# Reading a minibinder interface through its substitutions

The target is a DUF4428 domain-containing protein from Eubacteriales.

Target sequence: MSRCVKCGKELNPIDVGLSKKLINRGATEFLCKACLAEKFAVTEALLDEKVRAFRAAGCVLFPPEDKE

Starting minibinder sequence: SVRAAIRIMDRFMKEGPPNAQSMIFFLIIVAERLSRRGVRRVIKAMIRRLKKRGMKRHVRLAKRILRGLNKLSSKKFKRFLEKLIARQ

Computed backbone of the complex, before any changes:
């Protein structure tokens, strides 16, 4: 179970995928969506929009909804 | 604004060496917010900072992006950036 290296928040698969896509595919340390938004001076809503776009394009880092 | 975007860029460069993915995503955000002239100014400012840090690979990437901005329509340029980040 991974935690945000900045704030300690428990990470879900979306947070991990965003860190890998926006920072480094090989990363072993990750940021939560809120900290990523702060880093790039954007909103979490914009990051959610980008996740939806990556999923629609078939990006393997963001598989279809990963519950049930 | 251009000045605000440059301020944000300077901040994340101080946090550590930027990688190509972070750089490209930042430019995607800038391209969504600023005019073509504004985007050009941000990219040129980015090139200056990368040259000063000796990051030759990143300078080449930024110059490629600048050429794309000058060559492509705004719609095609944004699509070019989306394809570029996907390859990183």
């Amino acid at each position: 179970m991974s935690r945000c290296v900045k704030c300690g928040k428990e990470l879900n698969p979306i947070d991990v995928g965003l860190s890998k896509k926006l920072i480094n595919r090989g990363a072993t340390e990750f940021l939560c969506k809120a900290c990523l938004a702060e880093k790039f001076a954007v909103t979490e809503a914009l990051l959610d929009e980008k996740v939806r776009a990556f999923r629609a394009a078939g990006c393997v880092l963001f598989p279809p909804e990963d519950k049930e | 604004s251009v000045r605000a975007a440059i301020r944000i860029m300077d901040r994340f460069m101080k946090e550590g060496p930027p990688n190509a993915q972070s750089m490209i995503f930042f430019l995607i955000i800038v391209a969504e917010r600023l005019s073509r002239r504004g985007v050009r100014r941000v990219i040129k400012a980015m090139i200056r900072r990368l040259k000063k840090r000796g990051m030759k690979r990143h300078v080449r990437l930024a110059k490629r992006i600048l050429r794309g901005l000058n060559k492509l329509s705004s719609k095609k340029f944004k699509r070019f950036l989306e394809k570029l980040i996907a390859r990183q």

Every structure and binding outcome described here is a computer prediction, with no laboratory measurement behind it.

## Binder helices 1 and 2

The first mutant carries F12L, in helix 1 of the binder, where Phe12 has no steady contact with the target. The predicted effect is strongly positive. Leu12 settles against target Lys39 and Phe40, and binder Gln21 gains contacts with target Asn24 and the Arg25 backbone. Leucine probably fits where a rigid aromatic ring cannot. This mutant becomes the parent sequence, the best design so far, on which further substitutions are made and judged.

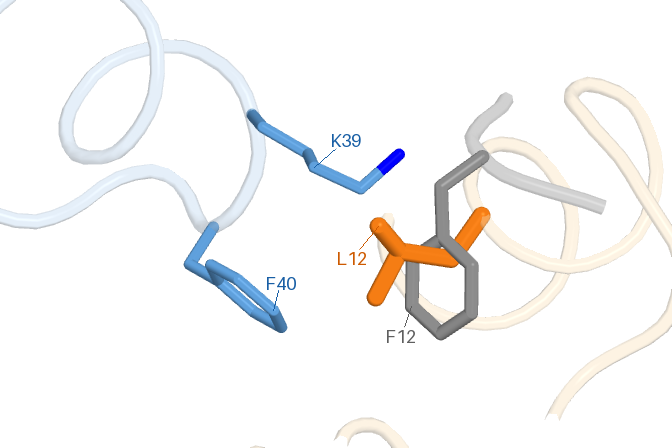
F12L, with the old side chain in gray, the new one in orange, and target Lys39 and Phe40 in blue. In every panel, a dashed line is a polar contact in that particular model; the text follows the consensus of the predictions, so the two can differ.

Q21M and E32H change two polar residues in helix 2. Binder Gln21 hydrogen-bonds to the target backbone at Lys20, Lys21 and Arg25, while Glu32 forms a salt bridge with target Lys50. Together they have a negative predicted effect. Met21 only rests against target Lys21, and His32 finds no lasting partner. Either loss of polar bonding could be responsible.

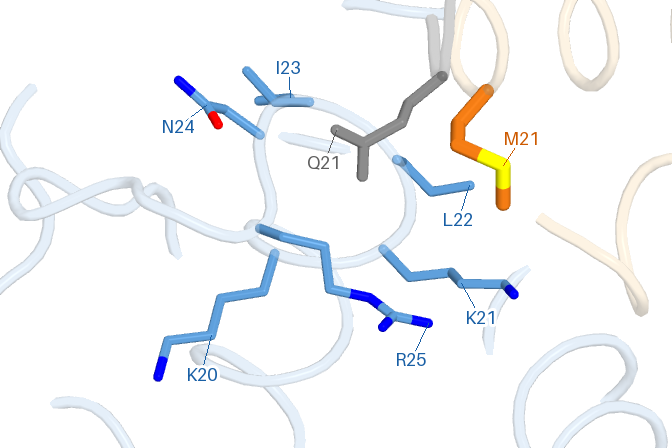
Q21M beside the target stretch from Lys20 to Arg25.

F25A replaces a binder ring that lies among target Leu22, Phe40, Leu47 and Lys50. The predicted effect is negative and large, and the binder can no longer be placed on the target with confidence. Alanine's methyl group is presumably too small to cover this mostly hydrophobic patch.

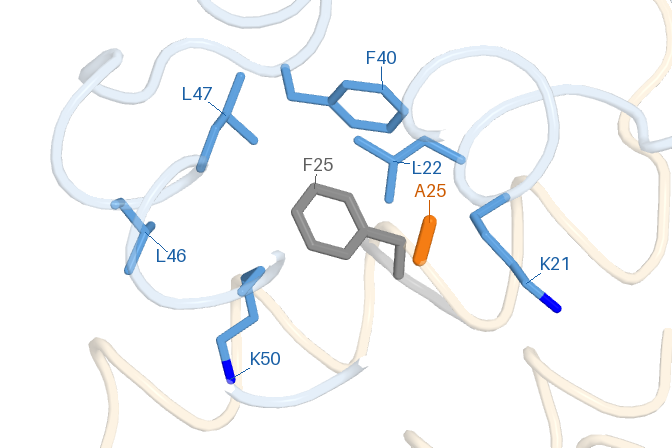
F25A among target Leu22, Phe40, Leu46, Leu47 and Lys50.

Next come S22Q and E32D. Binder Ser22 touches target Phe40 and shares a backbone-to-backbone hydrogen bond with target Leu22, while Glu32 pairs with target Lys50. The prediction is strongly negative. Asp32 keeps the salt bridge and Gln22 still meets Phe40, but the backbone bond disappears. A longer side chain at position 22 may hold the chains apart, though the aspartate could also contribute.

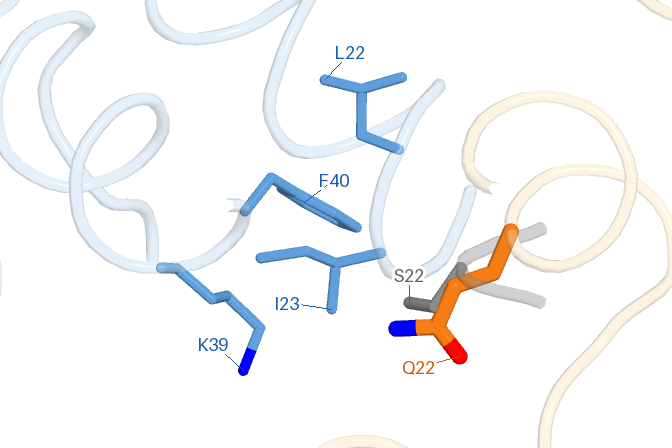
S22Q near target Leu22, Ile23, Lys39 and Phe40.

## The binder's loop and helix 5

N19S alters a loop residue that hydrogen-bonds to the backbone of target Ile23. It comes with I85L in helix 5, where Ile85 leans on target Phe54 and bonds through its backbone to target Lys21. Here the predicted effect is positive, and both substitutions enter the parent sequence. Ser19 and Leu85 keep the same partners as before, so the contacts explain neither the gain nor which substitution supplies it.

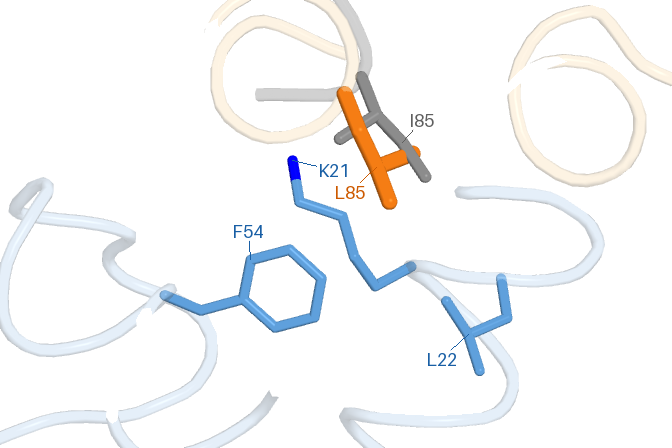
I85L beside target Lys21, Leu22 and Phe54.

## Around target Leu22 and Phe40

F25Y adds a hydroxyl to the binder ring, which now contacts target Leu22, Phe40, Leu46, Leu47 and Lys50. A large negative effect is predicted. Tyr25 keeps most of these neighbors, but both it and binder Ile29 lose target Leu46. Burying a hydroxyl without a hydrogen-bond partner is costly, which may be why this patch prefers phenylalanine.

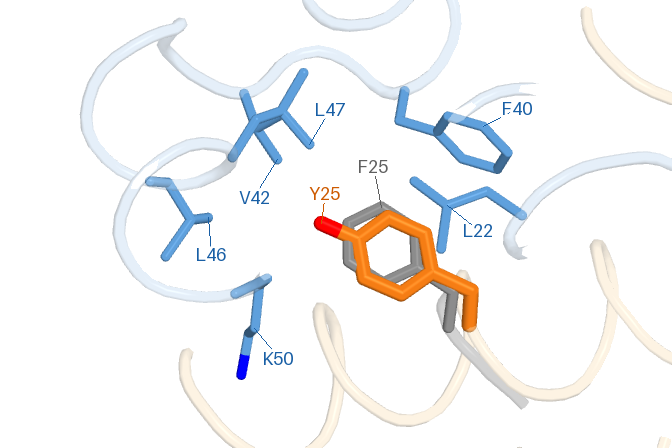
F25Y surrounded by target Leu22, Phe40, Val42, Leu46, Leu47 and Lys50.

In helix 1, I8L and L12K replace Ile8, which touches target Ala41, and Leu12, which touches target Lys39 and Phe40. Their predicted effect is sharply negative. Leu8 shifts to Phe40, Lys12 sits close to the like-charged Lys39, and binder Arg11 loses its hydrogen bond to the Lys39 backbone. Charge repulsion is a likely contributor.

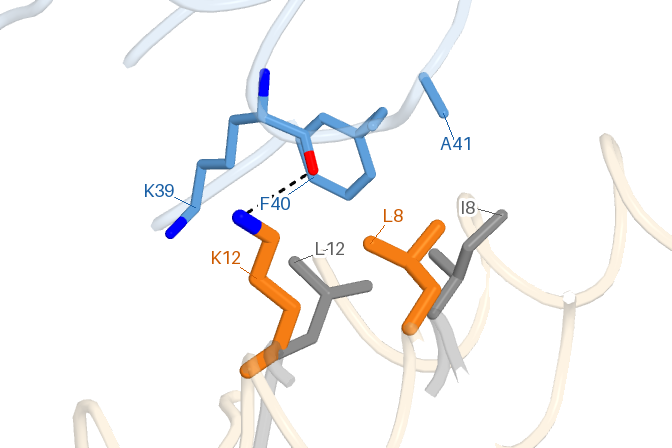
L12K and I8L opposite target Lys39, Phe40 and Ala41.

S22W and F25D change binder Ser22, with its backbone bond to target Leu22, and Phe25, which covers the patch around target Phe40. The pair is strongly negative in the prediction, and no reliable arrangement of the complex emerges. Burying a carboxylate and accommodating a bulky tryptophan could each be costly.

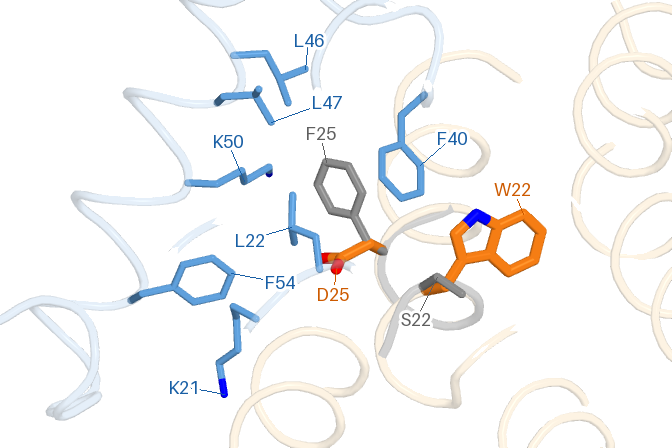
F25D and S22W laid onto the parent sequence's pose, near target Leu22, Phe40, Leu47 and Lys50.

Another mutant combines I8Y with S22R. In the parent sequence, Ile8 meets target Ala41, and Ser22 meets target Leu22 and Phe40. The predicted effect is heavily negative. Arg22 only grazes the target, without the backbone bond. Tyr8 hydrogen-bonds to the backbone of target Lys39, but binder Arg11 and Leu12 lose their contacts there. Both larger side chains may disturb how the helices sit.

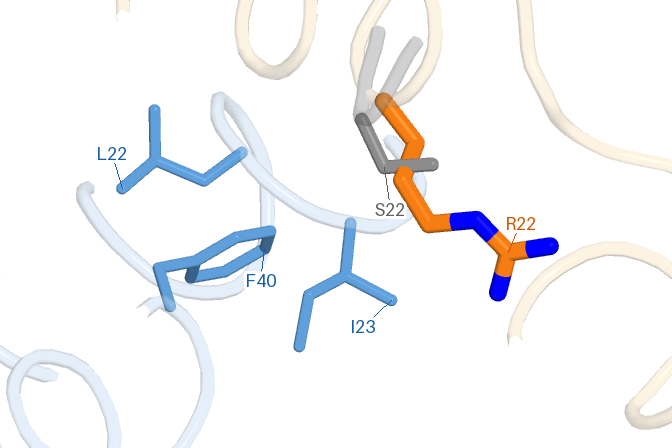
S22R beside target Leu22, Ile23 and Phe40.

S19K and Q21M replace binder residues that hydrogen-bond to the target backbone, Ser19 at Ile23 and Gln21 at Lys20, Lys21 and Arg25. The result is a large negative predicted effect. Lys19 lies against target Ile23 and Asn24, and Met21 against target Lys21 and Leu22, but neither makes those bonds. Simple contact seems a poor replacement for hydrogen bonding along this stretch.

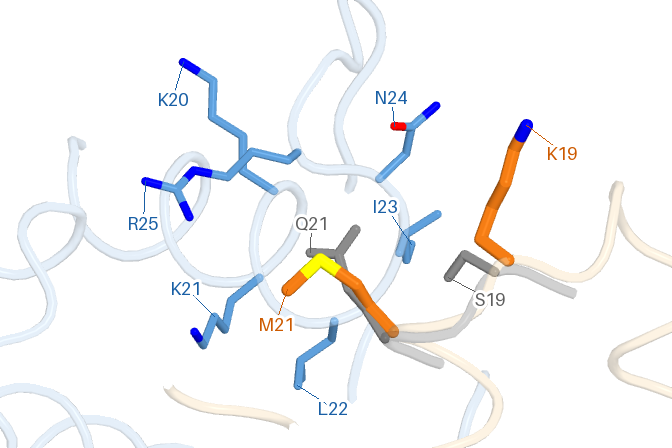
Q21M and S19K along target Lys20 to Arg25.

F25D is now paired with Q88F. Binder Phe25 sits among target Leu22, Phe40 and their neighbors, while the backbone of Gln88 bonds to target Arg25. The predicted effect is strongly negative, leaving no trustworthy model of the complex. Asp25 is the likelier cause, since alanine alone at that position also leaves the placement uncertain, but Q88F is not tested separately.

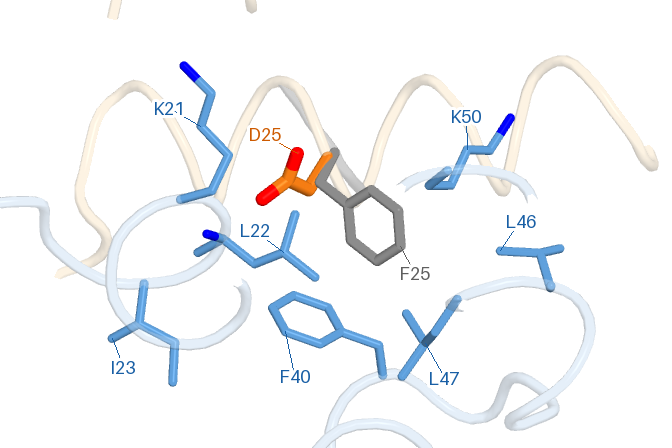
F25D laid onto the parent sequence's pose, among target Leu22, Phe40, Leu46 and Leu47.

L12M and R33M put methionine in place of binder Leu12, which contacts target Lys39 and Phe40, and Arg33, which hydrogen-bonds to the backbone of target Ala41. The prediction is negative by a wide margin. Met12 retains only Phe40, and Met33 makes no stable contact. Methionine cannot donate arginine's side-chain hydrogen bond, and it may also fit position 12 less snugly than leucine.

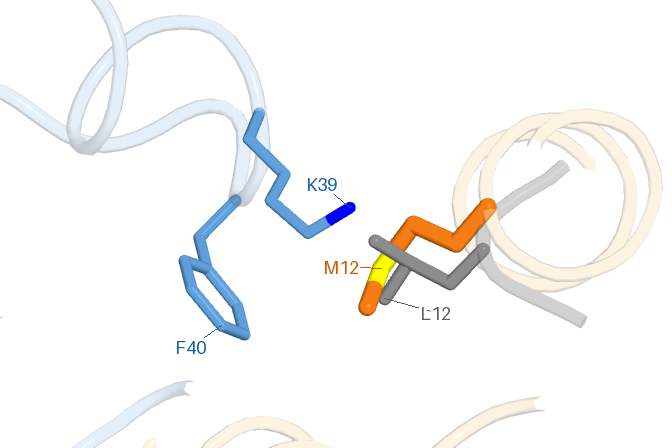
L12M against target Lys39 and Phe40.

## Around target Lys21, Lys50 and Phe54

I8F and L85W introduce aromatic rings where binder Ile8 touches target Ala41 and Leu85 touches target Phe54 and Lys21. Their combined predicted effect is very negative. Phe8 moves to target Lys39 and Phe40, and Trp85 spreads onto target Leu22 and Lys50. Meanwhile, binder Arg11 loses its bond to the target backbone at Lys39, and Gln21 loses those at Lys20 and Lys21. The added bulk appears to gain contacts at the expense of nearby hydrogen bonds.

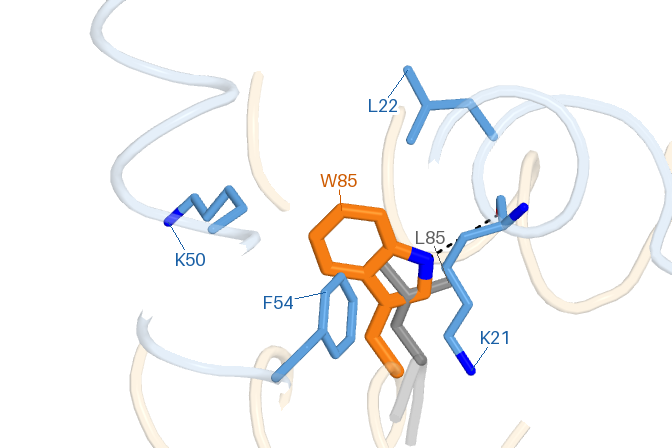
L85W among target Lys21, Leu22, Lys50 and Phe54.

L85R changes only the binder leucine beside target Phe54. A strongly negative effect is predicted. Arg85 still reaches Phe54 but brings positive charge close to target Lys21, and binder Gln21 loses its hold on target Lys21 and Asn24. Repulsion probably unsettles this corner of the interface.

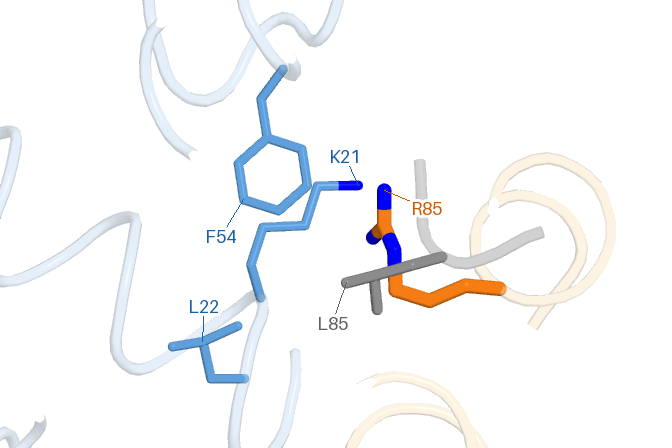
L85R near target Lys21, Leu22 and Phe54.

I28E and E32M lie about one turn apart on helix 2. Binder Ile28 only brushes target Lys50, whereas Glu32 forms a salt bridge with it. The predicted effect is positive, and the parent sequence takes on both. Glu28 now supplies the salt bridge, while binder Glu82 loses its own to Lys50. Met32 covers target Leu46, and binder Ile29 trades Leu46 for target Phe40. The pair plausibly works by relocating the charge while adding hydrophobic contact.

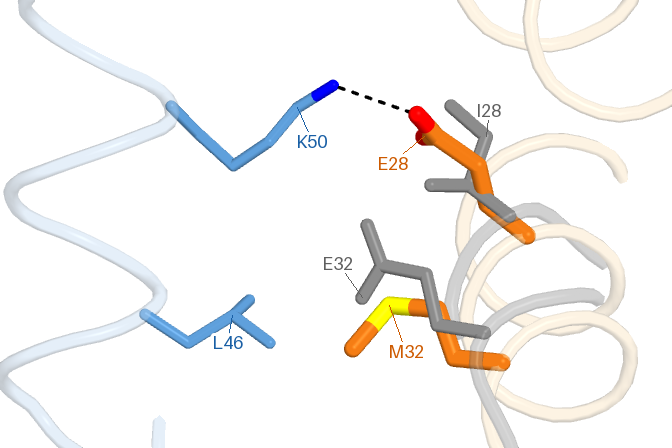
E32M and I28E facing target Leu46 and Lys50.

Q21S and A86N come next. Binder Gln21 bonds to the target backbone at Lys20, Lys21 and Arg25, and the backbone of Ala86 bonds to target Lys21. The predicted effect is about neutral, so neither is kept. Ser21 preserves the bond to the Lys21 backbone, and Asn86 adds contact with target Ala57. A small hydrogen-bond donor may suffice at position 21, or the new contact may offset a loss.

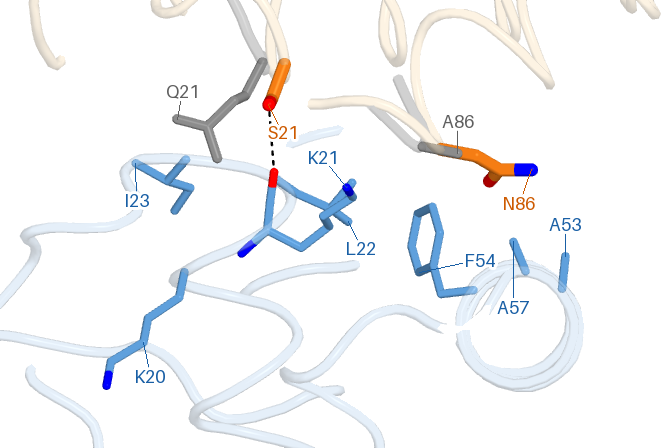
Q21S and A86N near target Lys20, Lys21, Leu22 and Ala57.

S22V and R87Y replace binder Ser22, which meets target Leu22 and Phe40, and Arg87, which scarcely reaches target Lys21. The prediction is essentially unchanged, and the parent sequence stays. Val22 lacks the backbone bond but nestles against target Ile23 and Phe40, while Tyr87 remains peripheral. Compact hydrophobic contact may make up for the missing bond.

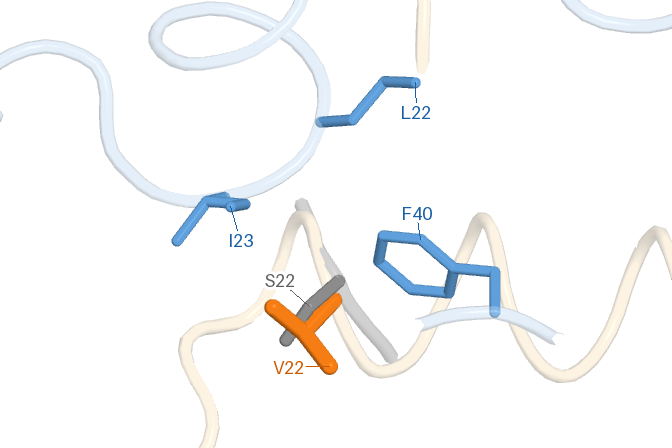
S22V next to target Leu22, Ile23 and Phe40.

With I29M and E82D, the changes fall on binder Ile29, seated against target Phe40 and Val42, and Glu82, now only lightly touching target Lys50 and Ala53. The predicted effect is large and negative. Met29 keeps Val42 but loses Phe40, while Asp82 forms a salt bridge with Lys50. Isoleucine's branched shape may matter more than an extra charge pair, though the two substitutions are not separated.

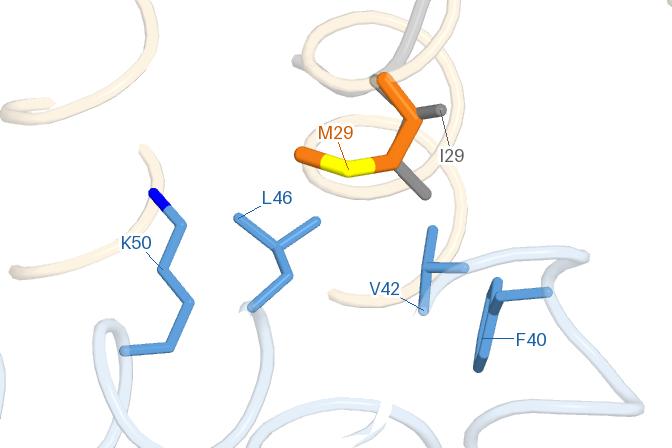
I29M among target Phe40, Val42, Leu46 and Lys50.

Q21E and R87W alter binder Gln21, bonded to the target backbone at Lys20, Lys21 and Arg25, and Arg87, at the fringe of target Lys21. The effect is predicted to be negative. Glu21 touches Lys21 without those bonds, Trp87 has no steady partner, and binder Ser22 loses its bond to target Leu22. A likely reason is that charged glutamate, unlike glutamine, cannot donate hydrogen bonds to backbone carbonyls.

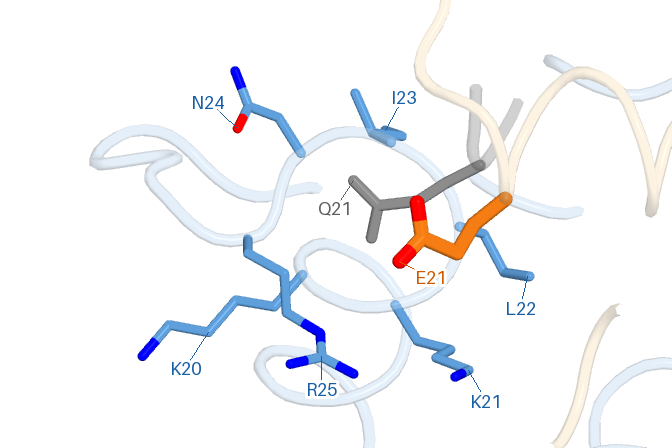
Q21E alongside target Lys20 to Arg25.

## The interface as a whole

The best design of the series carries F12L, N19S, I28E, E32M and I85L. Its predicted binding is far better than that of the starting sequence, and its interface is modelled with confidence.

Final sequence: SVRAAIRIMDRLMKEGPPSAQSMIFFLEIVAMRLSRRGVRRVIKAMIRRLKKRGMKRHVRLAKRILRGLNKLSSKKFKRFLEKLLARQ

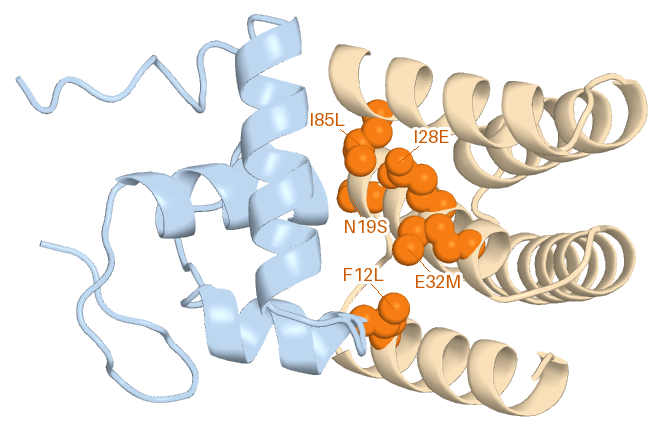
The final complex, with the target in pale blue, the binder in pale orange and side chains that differ from the start as orange spheres.

The predictions favor a closely fitted hydrophobic center. The clearest preference is for binder Phe25 against target Leu22, Phe40 and Leu47, where alanine and tyrosine are each much worse. Around it, they favor binder Leu12 against target Lys39 and Phe40, Ile29 against target Phe40 and Val42, and Leu85 against target Phe54. Binder Glu28 and Met32 are favored as a pair, matching the charge of target Lys50 and covering target Leu46.

At the edges, the better designs offer hydrogen bonds to the target backbone from binder Arg11, Ser19, Gln21 and Arg33, and keep position 22 small, as serine or valine. Binder Glu15 also pairs with target Lys39, although neither it nor Arg11 is varied. Many of these preferences rest on paired substitutions and remain tentative. The predictions argue against polar groups at binder position 25, positive charge at 12 or 85 near the target's lysines, bulky side chains at 8, 22 or 85, and a side chain at 21 that cannot donate a hydrogen bond.